The target is the copper chaperone PCu(A)C from Melioribacter.

Target sequence: MKRILLLTIFLPLLINAQQSKLKIESAWARPAASGHNSALYMTISNTGDSEDTLYAAKSAAAQIVEIHETYKAGDDMMGMREVDHVEIAPESSVSFKPGGHHIMLIGATIDLKAGDTIKVDLFFRKNGKLTVEATVKSF

Starting nanobody, numbered sequentially rather than by an antibody scheme: QVQLQESGGGLVQPGGSLRLSCAASGSSIRFDYMGWYRQPPGKQREWVATISLGGKTKYADSVKGRFAISRDNAKNTVYLQMNDLKPEDTAVYYCNADFGDVESWGQGTQVTVSS

This is the structural model for those sequences.
């Protein structure tokens, strides 16, 4: 009786990993009474070798959280609109500042007073969720 | 200088309807993002609905399916159609324009829902 041994060869899948290495710095939000709006500002740095994309944000401090840009609509005219995402190029940074990109916190669920800290979850396509702590302050 | 003027409030029976209007004016402001808020008696102001310049709408859970926000960009006017009104909808309704670093509010219009 001949015994036949079947040898199964497992070939590992080679997966090319693209990396982004995000750091969130200088996060702050403007004060707001409960039910009013606030805005989050920060710097997002990408020290990795691939692009990443901010595509959503959430916070318990607001009823709705949106990614917005403020733009100049003409001489001394300002507009604001929601954007679907913000690209963070490799080895670069994006500054969210007044007059530019910001995270809009619509309908604050509590009073946001100077000196308070709020948590905001930022969602990136490659890095996933990053939670930032933002200081509430004027300016 | 932004000025917001609400109108269309009043007294209505439960199950009734009202349409609120908010006329916006200001020589240096583009009204791309606007909303409705309300302050019930003895409570803090709460968000109701928002509308973008492109017409994207969002609603608080308590009003979904009953309220509809719309806008006429040529008139810089935002509307709130309120259907199937309930006593808990009784509030002063405020129009809001927000630009991230500046907020503007109207003076409000009273909505009272009672039998």
């Amino acid at each position: 009786m001949k015994r036949i041994l079947l040898l199964t060869i497992f070939l590992p899948l080679l997966i090319n990993a693209q990396q982004s290495k995000l750091k969130i710095e200088s996060a702050w939000a403007r004060p707001a009474a409960s039910g009013h709006n606030s805005a989050l500002y920060m710097t997002i740095s990408n020290t990795g070798d691939s692009e990443d994309t901010l595509y959503a944000a959430k916070s318990a401090a607001a009823q709705i959280v949106e990614i917005h840009e403020t733009y100049k609509a003409g001489d001394d005219m300002m507009g604001m609109r929601e954007v679907d995402h913000v690209e963070i190029a490799p080895e670069s940074s994006v500054s969210f500042k007044p007059g530019g990109h910001h995270i809009m916190l619509i309908g604050a669920t509590i009073d946001l007073k100077a000196g308070d800290t709020i948590k905001v979850d930022l969602f990136f396509r490659k890095n996933g969720k990053l939670t930032v702590e933002a200081t509430v302050k004027s300016f | 200088q932004v000025q917001l003027q609400e109108s269309g409030g009043g007294l209505v029976q439960p199950g009734g309807s009202l349409r609120l209007s908010c006329a916006a004016s200001g020589s240096s402001i583009r009204f791309d993002y606007m909303g409705w808020y309300r302050q019930p008696p003895g409570k803090q102001r709460e968000w109701v609905a928002t509308i973008s310049l492109g017409g994207k709408t969002k609603y608080a859970d308590s009003v979904k399916g009953r309220f509809a926000i719309s806008r006429d960009n040529a008139k810089n006017t935002v509307y709130l159609q309120m259907n199937d009104l309930k006593p808990e909808d009784t509030a002063v309704y405020y129009c809001n324009a927000d630009f991230g670093d500046v907020e503007s509010w109207g003076q409000g219009t009273q909505v009272t829902v009672s039998s």

All structures and binding outcomes here are computed predictions, and none has been measured.

## Trial 1: positions 58 and 101

Once binder lysine 58 is changed to arginine and aspartate 101 to phenylalanine, the predicted interaction is undermined. In the baseline, the best design so far, Lys58 in CDR2 forms salt bridges with target Glu66 and Glu82, while Asp101 in CDR3 only grazes the target. The variant has no reliable pose. Arginine keeps the charge, so its shape or the bulky phenylalanine may be responsible.

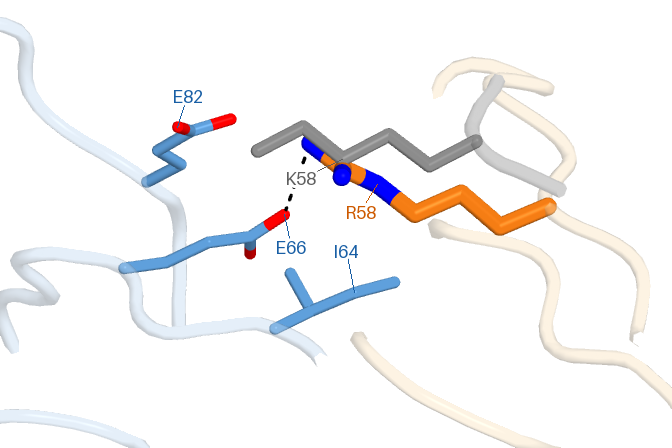
Lysine 58 to arginine near target Ile64, Glu66 and Glu82, with the old side chain gray, the new one orange and target residues blue. These views use one predicted model apiece and draw its polar contacts as dashes; the description keeps to bonds found in a majority of the models.

## Trial 2: positions 58 and 103

Lysine 58 to tyrosine with glutamate 103 to glutamine is a large step backward in predicted binding. Tyrosine cannot form the salt bridges of Lys58, and glutamine alters a CDR3 residue that hydrogen bonds to the backbone of target Asn37. Lost charge pairing is a plausible cause, though no dependable pose confirms it.

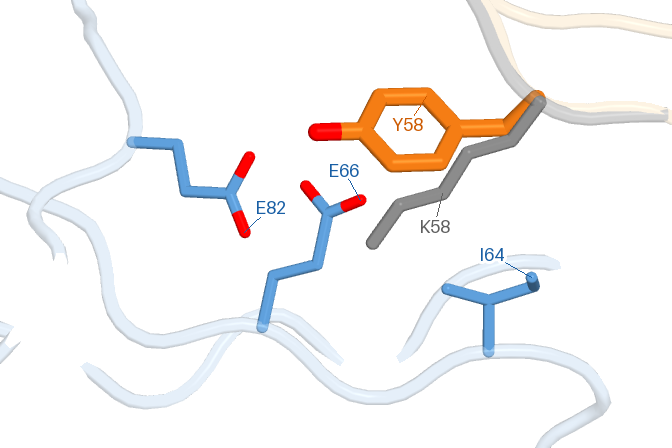
Lysine 58 to tyrosine, overlaid on the baseline pose, near target Ile64, Glu66 and Glu82.

## Trial 3: positions 27 and 100

Relative to the baseline, serine 27 to alanine with glycine 100 to arginine seems to disfavor complex formation in the model. Ser27 in CDR1 only brushes target Met77, whereas the Gly100 backbone hydrogen bonds to target Arg30 and Tyr41. A long cationic side chain may fit poorly there, but the variant's placement is uncertain.

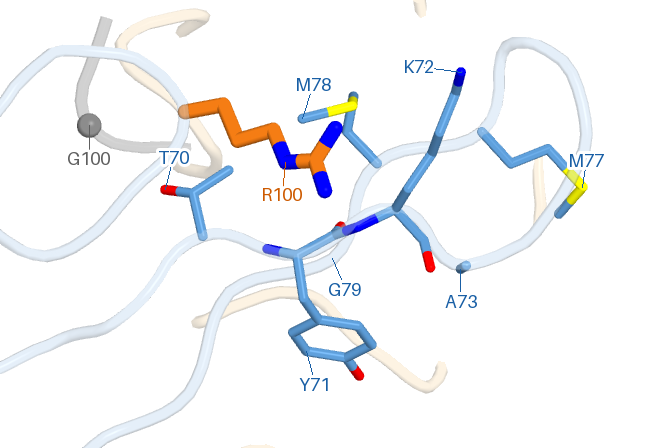
Glycine 100 to arginine, overlaid on the baseline pose, near target Thr70, Tyr71, Met77 and Met78.

## Trial 4: positions 30 and 58

With arginine 30 to isoleucine and lysine 58 to tyrosine applied, binding is expected to be sharply reduced. Binder Arg30 in CDR1 rests against target Ala73 and shares a backbone hydrogen bond with Met78. No convincing pose emerges. Tyr58 is common to this trial and trial 2, which casts suspicion on the missing salt bridges.

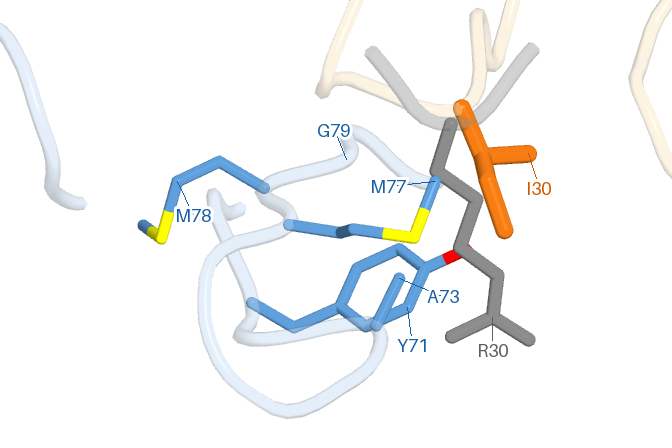
Arginine 30 to isoleucine near target Ala73, Met77 and Met78.

## Trial 5: positions 30 and 53

Arginine 30 to serine and leucine 53 to glutamine on the binder: predicted binding is far up on the baseline. Ser30 keeps the backbone bond to target Met78 and lies against Met77 instead of Ala73. In CDR2, Leu53 has no lasting contact, but polar Gln53 hydrogen bonds to and leans on target Arg81. Binder Asp101 also gains contact with target Phe139. Either mutation could drive the gain, and both enter the baseline.

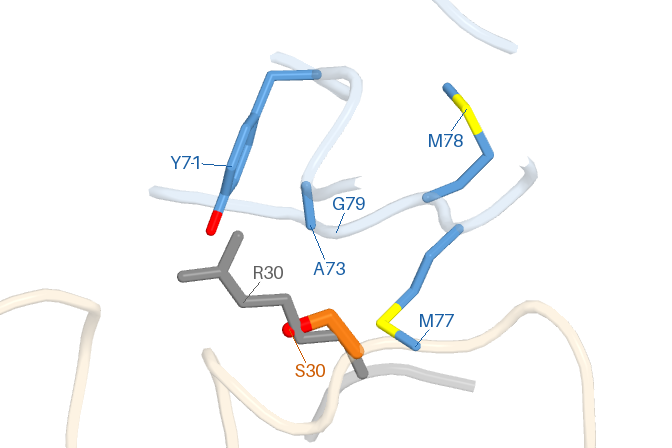
Arginine 30 to serine near target Ala73, Met77 and Met78.

## Trial 6: positions 30 and 99

Once serine 30 becomes isoleucine and phenylalanine 99 becomes tyrosine, the modelled interaction is strengthened. Ile30 touches both target Ala73 and Met77, a nonpolar pair suited to its branched side chain, and retains the Met78 backbone bond. Tyr99 in CDR3 settles against target Gly79 and Met80, where phenylalanine makes only glancing contact. Both mutations carry forward, and the result further implicates Tyr58 in trial 4.

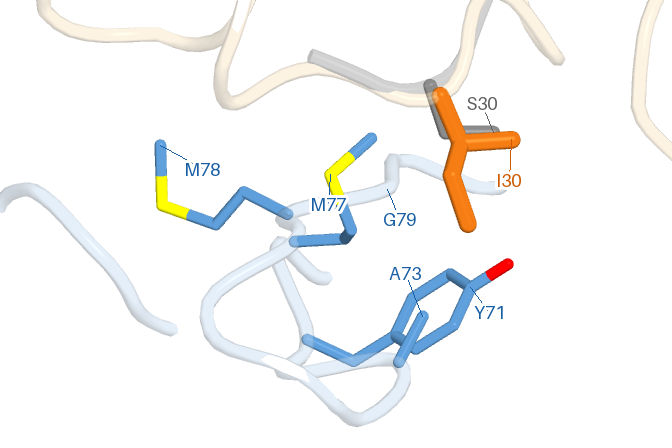
Serine 30 to isoleucine near target Ala73, Met77 and Met78.

## Trial 7: positions 57 and 98

In predicted binding, threonine 57 to proline with aspartate 98 to tyrosine is a major step backward. Asp98 in CDR3 forms a salt bridge with target Arg30, hydrogen bonds to Asn37 and touches Met104. Binder Thr57 has no stable contact, but proline could distort the backbone beside Lys58. Without a trustworthy pose, this trial cannot separate that effect from the lost charge.

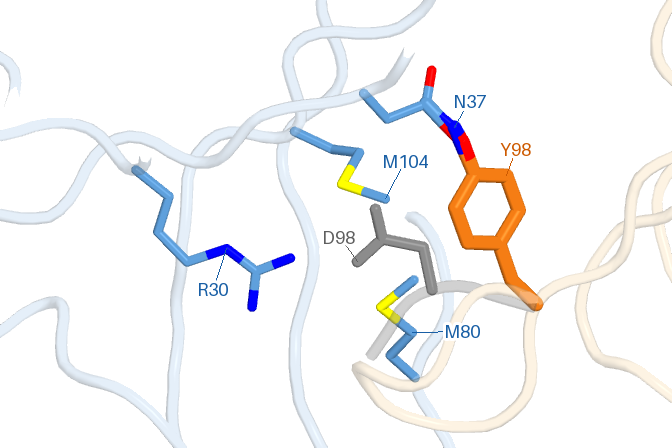
Aspartate 98 to tyrosine near target Arg30, Asn37, Met80 and Met104.

## Trial 8: positions 32 and 98

Aspartate 32 to serine with aspartate 98 to tyrosine seems to favor complex formation in the model. Tyr98 gives up the salt bridge but keeps the target Asn37 hydrogen bond and contacts both Met80 and Met104, whose flexible side chains suit an aromatic ring. Ser32 loses the aspartate's contacts with target Tyr71, Gly79 and Met80.

CDR1 also changes its grip: binder Ser28 and Ile30 lose backbone bonds to target Met78, while binder Phe31 gains one to target Met80 and packs against Ala73 and Met77. Both mutations join the baseline. In trial 7, then, either proline was the problem or Tyr98 needs Ser32 alongside it.

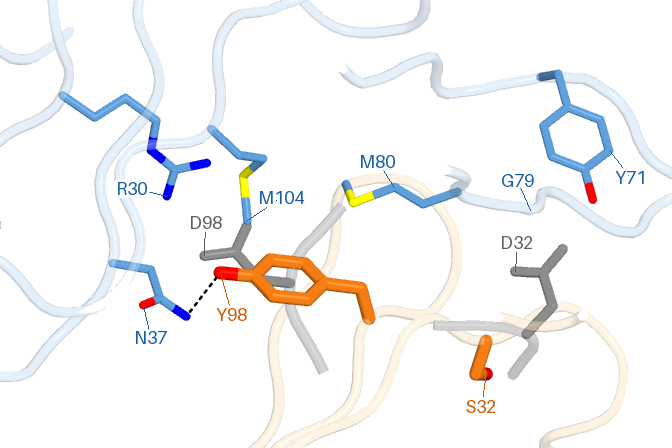
Aspartate 98 to tyrosine and aspartate 32 to serine near target Asn37, Tyr71, Met80 and Met104.

## Trial 9: positions 58 and 100

With lysine 58 to proline and glycine 100 to proline applied, binding is expected to be greatly reduced. Pro58 touches target Ile64 but forfeits both salt bridges. Pro100 packs against target Thr70 and Met78 through Met80, yet loses the backbone bond that Gly100 now makes with Met78, as might be expected of a residue with no amide hydrogen. The added packing apparently cannot offset these losses.

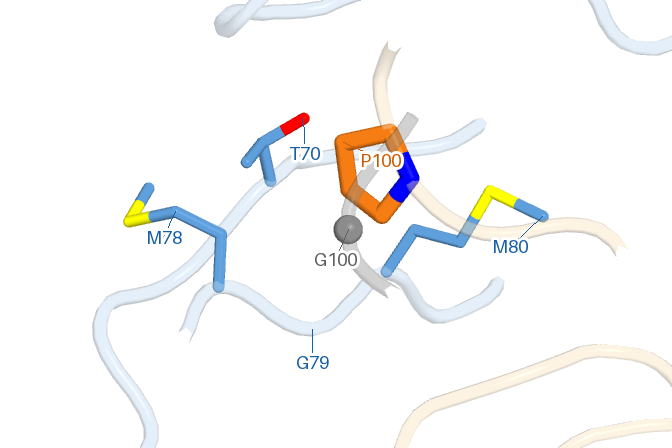
Glycine 100 to proline near target Thr70, Met78, Gly79 and Met80.

## Trial 10: positions 58 and 101

Lysine 58 to leucine and aspartate 101 to asparagine: predicted binding is far down on the baseline. Asp101 by now hydrogen bonds to target Thr70 and the Gly99 backbone. The variant has no reliable pose, but it removes a charge at each position, and leucine cannot pair with the target glutamates.

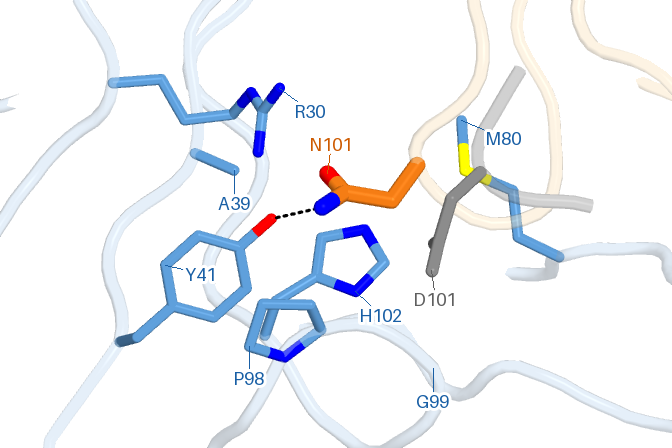
Aspartate 101 to asparagine near target Pro98, Gly99 and His102.

## Trial 11: positions 31 and 98

Once phenylalanine 31 becomes tryptophan and tyrosine 98 becomes arginine, the computed interaction is weakened. Trp31 keeps the phenylalanine's contacts and adds target Tyr71. Arg98 still touches target Met80 and Met104 but drops the Asn37 hydrogen bond, and binder Gly100 loses its bond to target Met78. A positive charge may sit poorly by the methionines, although the larger ring at 31 could also contribute.

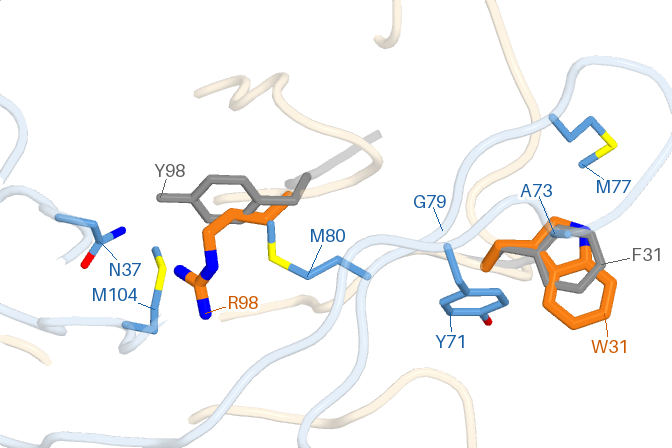
Phenylalanine 31 to tryptophan and tyrosine 98 to arginine near target Asn37, Tyr71, Met77, Met80 and Met104.

## Trial 12: positions 33 and 98

For predicted binding, tyrosine 33 to alanine with tyrosine 98 to asparagine is a large setback. Tyr33 in CDR1 hydrogen bonds to target Glu66 and packs against His68, Met80 and Ile106. The variant cannot be placed with confidence, plausibly because both rings flanking target Met80 give way to small side chains.

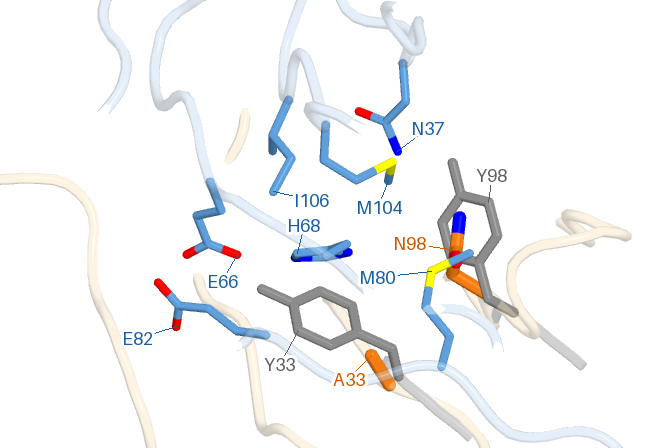
Tyrosine 33 to alanine and tyrosine 98 to asparagine, overlaid on the baseline pose, near target His68, Met80, Met104 and Ile106.

## Trial 13: positions 33 and 98

Tyrosine 33 to glutamate with tyrosine 98 to histidine seems to strongly disfavor the modelled complex. No dependable pose results. Glutamate would replace ring packing with a negative charge near target Glu66, and histidine offers the target methionines a smaller, more polar ring.

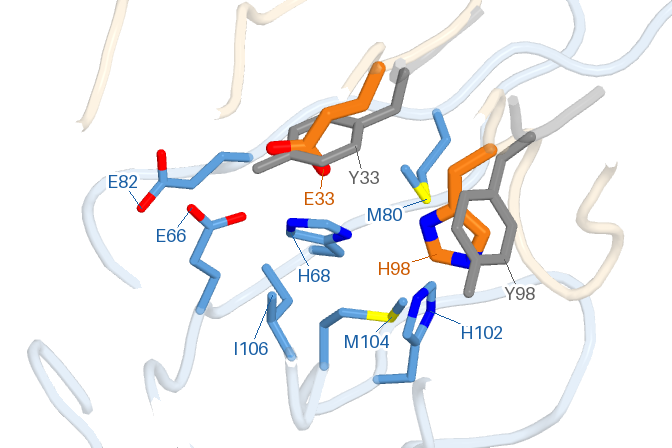
Tyrosine 33 to glutamate and tyrosine 98 to histidine near target Glu66, His68, Met80 and Met104.

## Trial 14: positions 33 and 56

With tyrosine 33 to phenylalanine and lysine 56 to isoleucine applied, binding is expected to be roughly maintained. Phe33 loses the hydrogen bond to target Glu66 but still packs against His68, Met80 and Ile106. Ile56 in CDR2 gives up a salt bridge to target Glu82 and finds no steady partner. The ring at 33 appears to matter more than either polar contact. The baseline is unchanged.

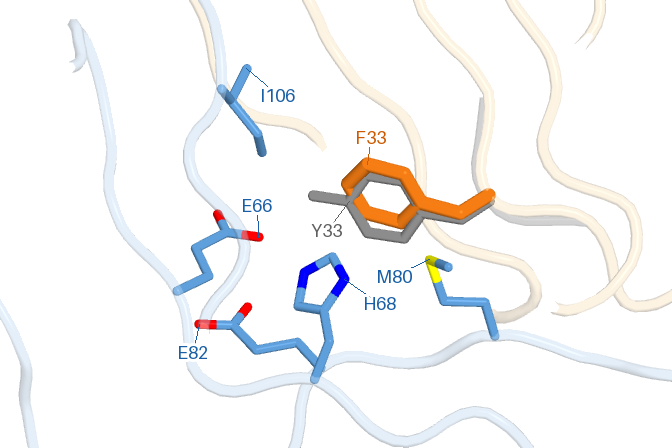
Tyrosine 33 to phenylalanine near target Glu66, His68, Met80 and Ile106.

## Trial 15: positions 31 and 53

Phenylalanine 31 to isoleucine and glutamine 53 to arginine: predicted binding falls steeply. Isoleucine removes the ring lying against target Ala73 and Met77. Gln53 now only skims target Tyr71, Met80 and Arg81, and an arginine there could repel Arg81. Both explanations are tentative, since the pose is unresolved.

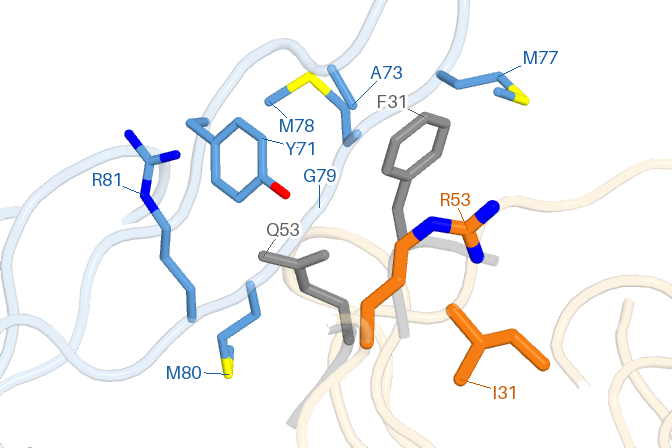
Phenylalanine 31 to isoleucine and glutamine 53 to arginine, overlaid on the baseline pose, near target Ala73, Met77 and Arg81.

## Trial 16: positions 33 and 98

Once tyrosine 33 becomes glycine and tyrosine 98 becomes arginine, the predicted interaction is severely undermined, and no credible pose remains. Glycine offers no side chain to target His68, Met80 or Ile106. Arg98 accompanies a smaller loss in trial 11, which suggests that removing the ring at 33 adds to the damage.

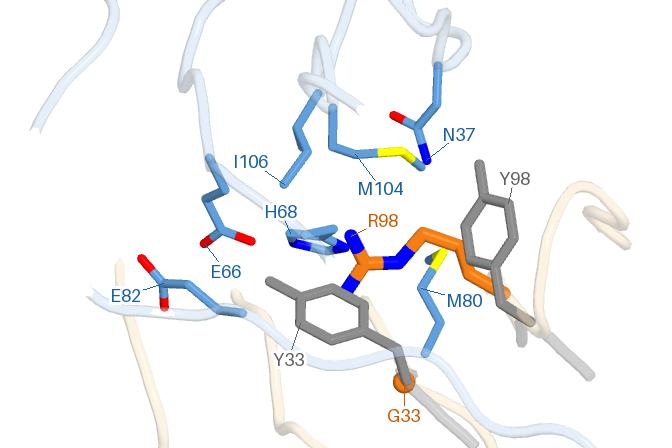
Tyrosine 33 to glycine and tyrosine 98 to arginine near target His68, Met80, Met104 and Ile106.

## Trial 17: positions 98 and 101

Tyrosine 98 to phenylalanine with aspartate 101 to glutamate is neither a clear gain nor a clear loss in predicted binding. Phe98 keeps contact with target Met80 and Met104, and touches Asn37 without a hydrogen bond. The longer Glu101 retains the bonds to target Thr70 and Gly99 and reaches His102 and Pro98, while binder Phe31 loses its backbone bond to target Met80. These changes may offset one another, and the baseline stands.

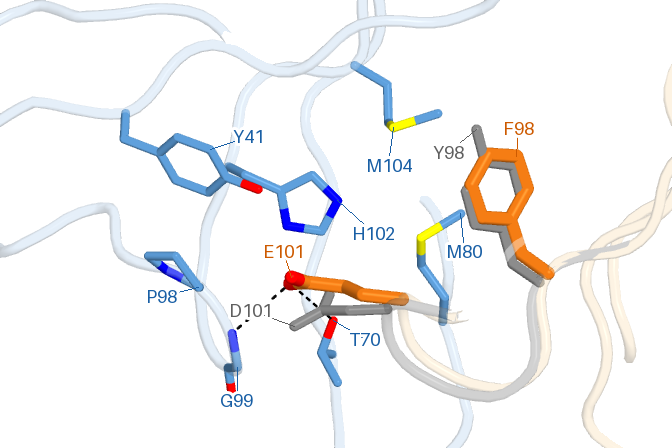
Tyrosine 98 to phenylalanine and aspartate 101 to glutamate near target Thr70, Met80, His102 and Met104.

## What the predictions favor

The best design comes from trial 8 and is predicted to bind far better than the start, with a confidently modelled interface. It carries Ile30, Ser32, Gln53, Tyr98 and Tyr99.

Final sequence: QVQLQESGGGLVQPGGSLRLSCAASGSSIIFSYMGWYRQPPGKQREWVATISQGGKTKYADSVKGRFAISRDNAKNTVYLQMNDLKPEDTAVYYCNAYYGDVESWGQGTQVTVSS

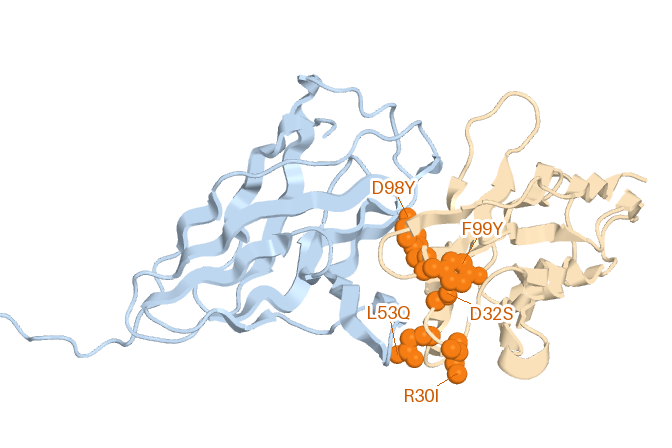
The whole final complex, with the target pale blue, the binder pale orange and side chains that differ from the start as orange spheres.

The predictions favor aromatic rings against this target's methionine-rich surface: binder position 31 against target Ala73 and Met77, position 33 against His68, Met80 and Ile106, and position 98 against Met80 and Met104. Phenylalanine appears to serve about as well as tyrosine at 33 and 98.

Around these rings, the models favor binder Lys58 paired with target Glu66 and Glu82, Gly100 bonded to the target Met78 backbone, and an acidic residue at 101 beside target Thr70. Binder Lys56 looks more dispensable. Framework residues Tyr37, Gln44, Arg45, Trp47 and Trp105, never mutated here, complete the interface along target Ser34 through Asn37, Gln63, Ile64 and Ile106.

The changes to avoid are replacing Lys58 or Gly100, introducing proline at 57, and exchanging the aromatic residues for small or charged ones. Because every mutation is tested in a pair, these single-position preferences remain inferences.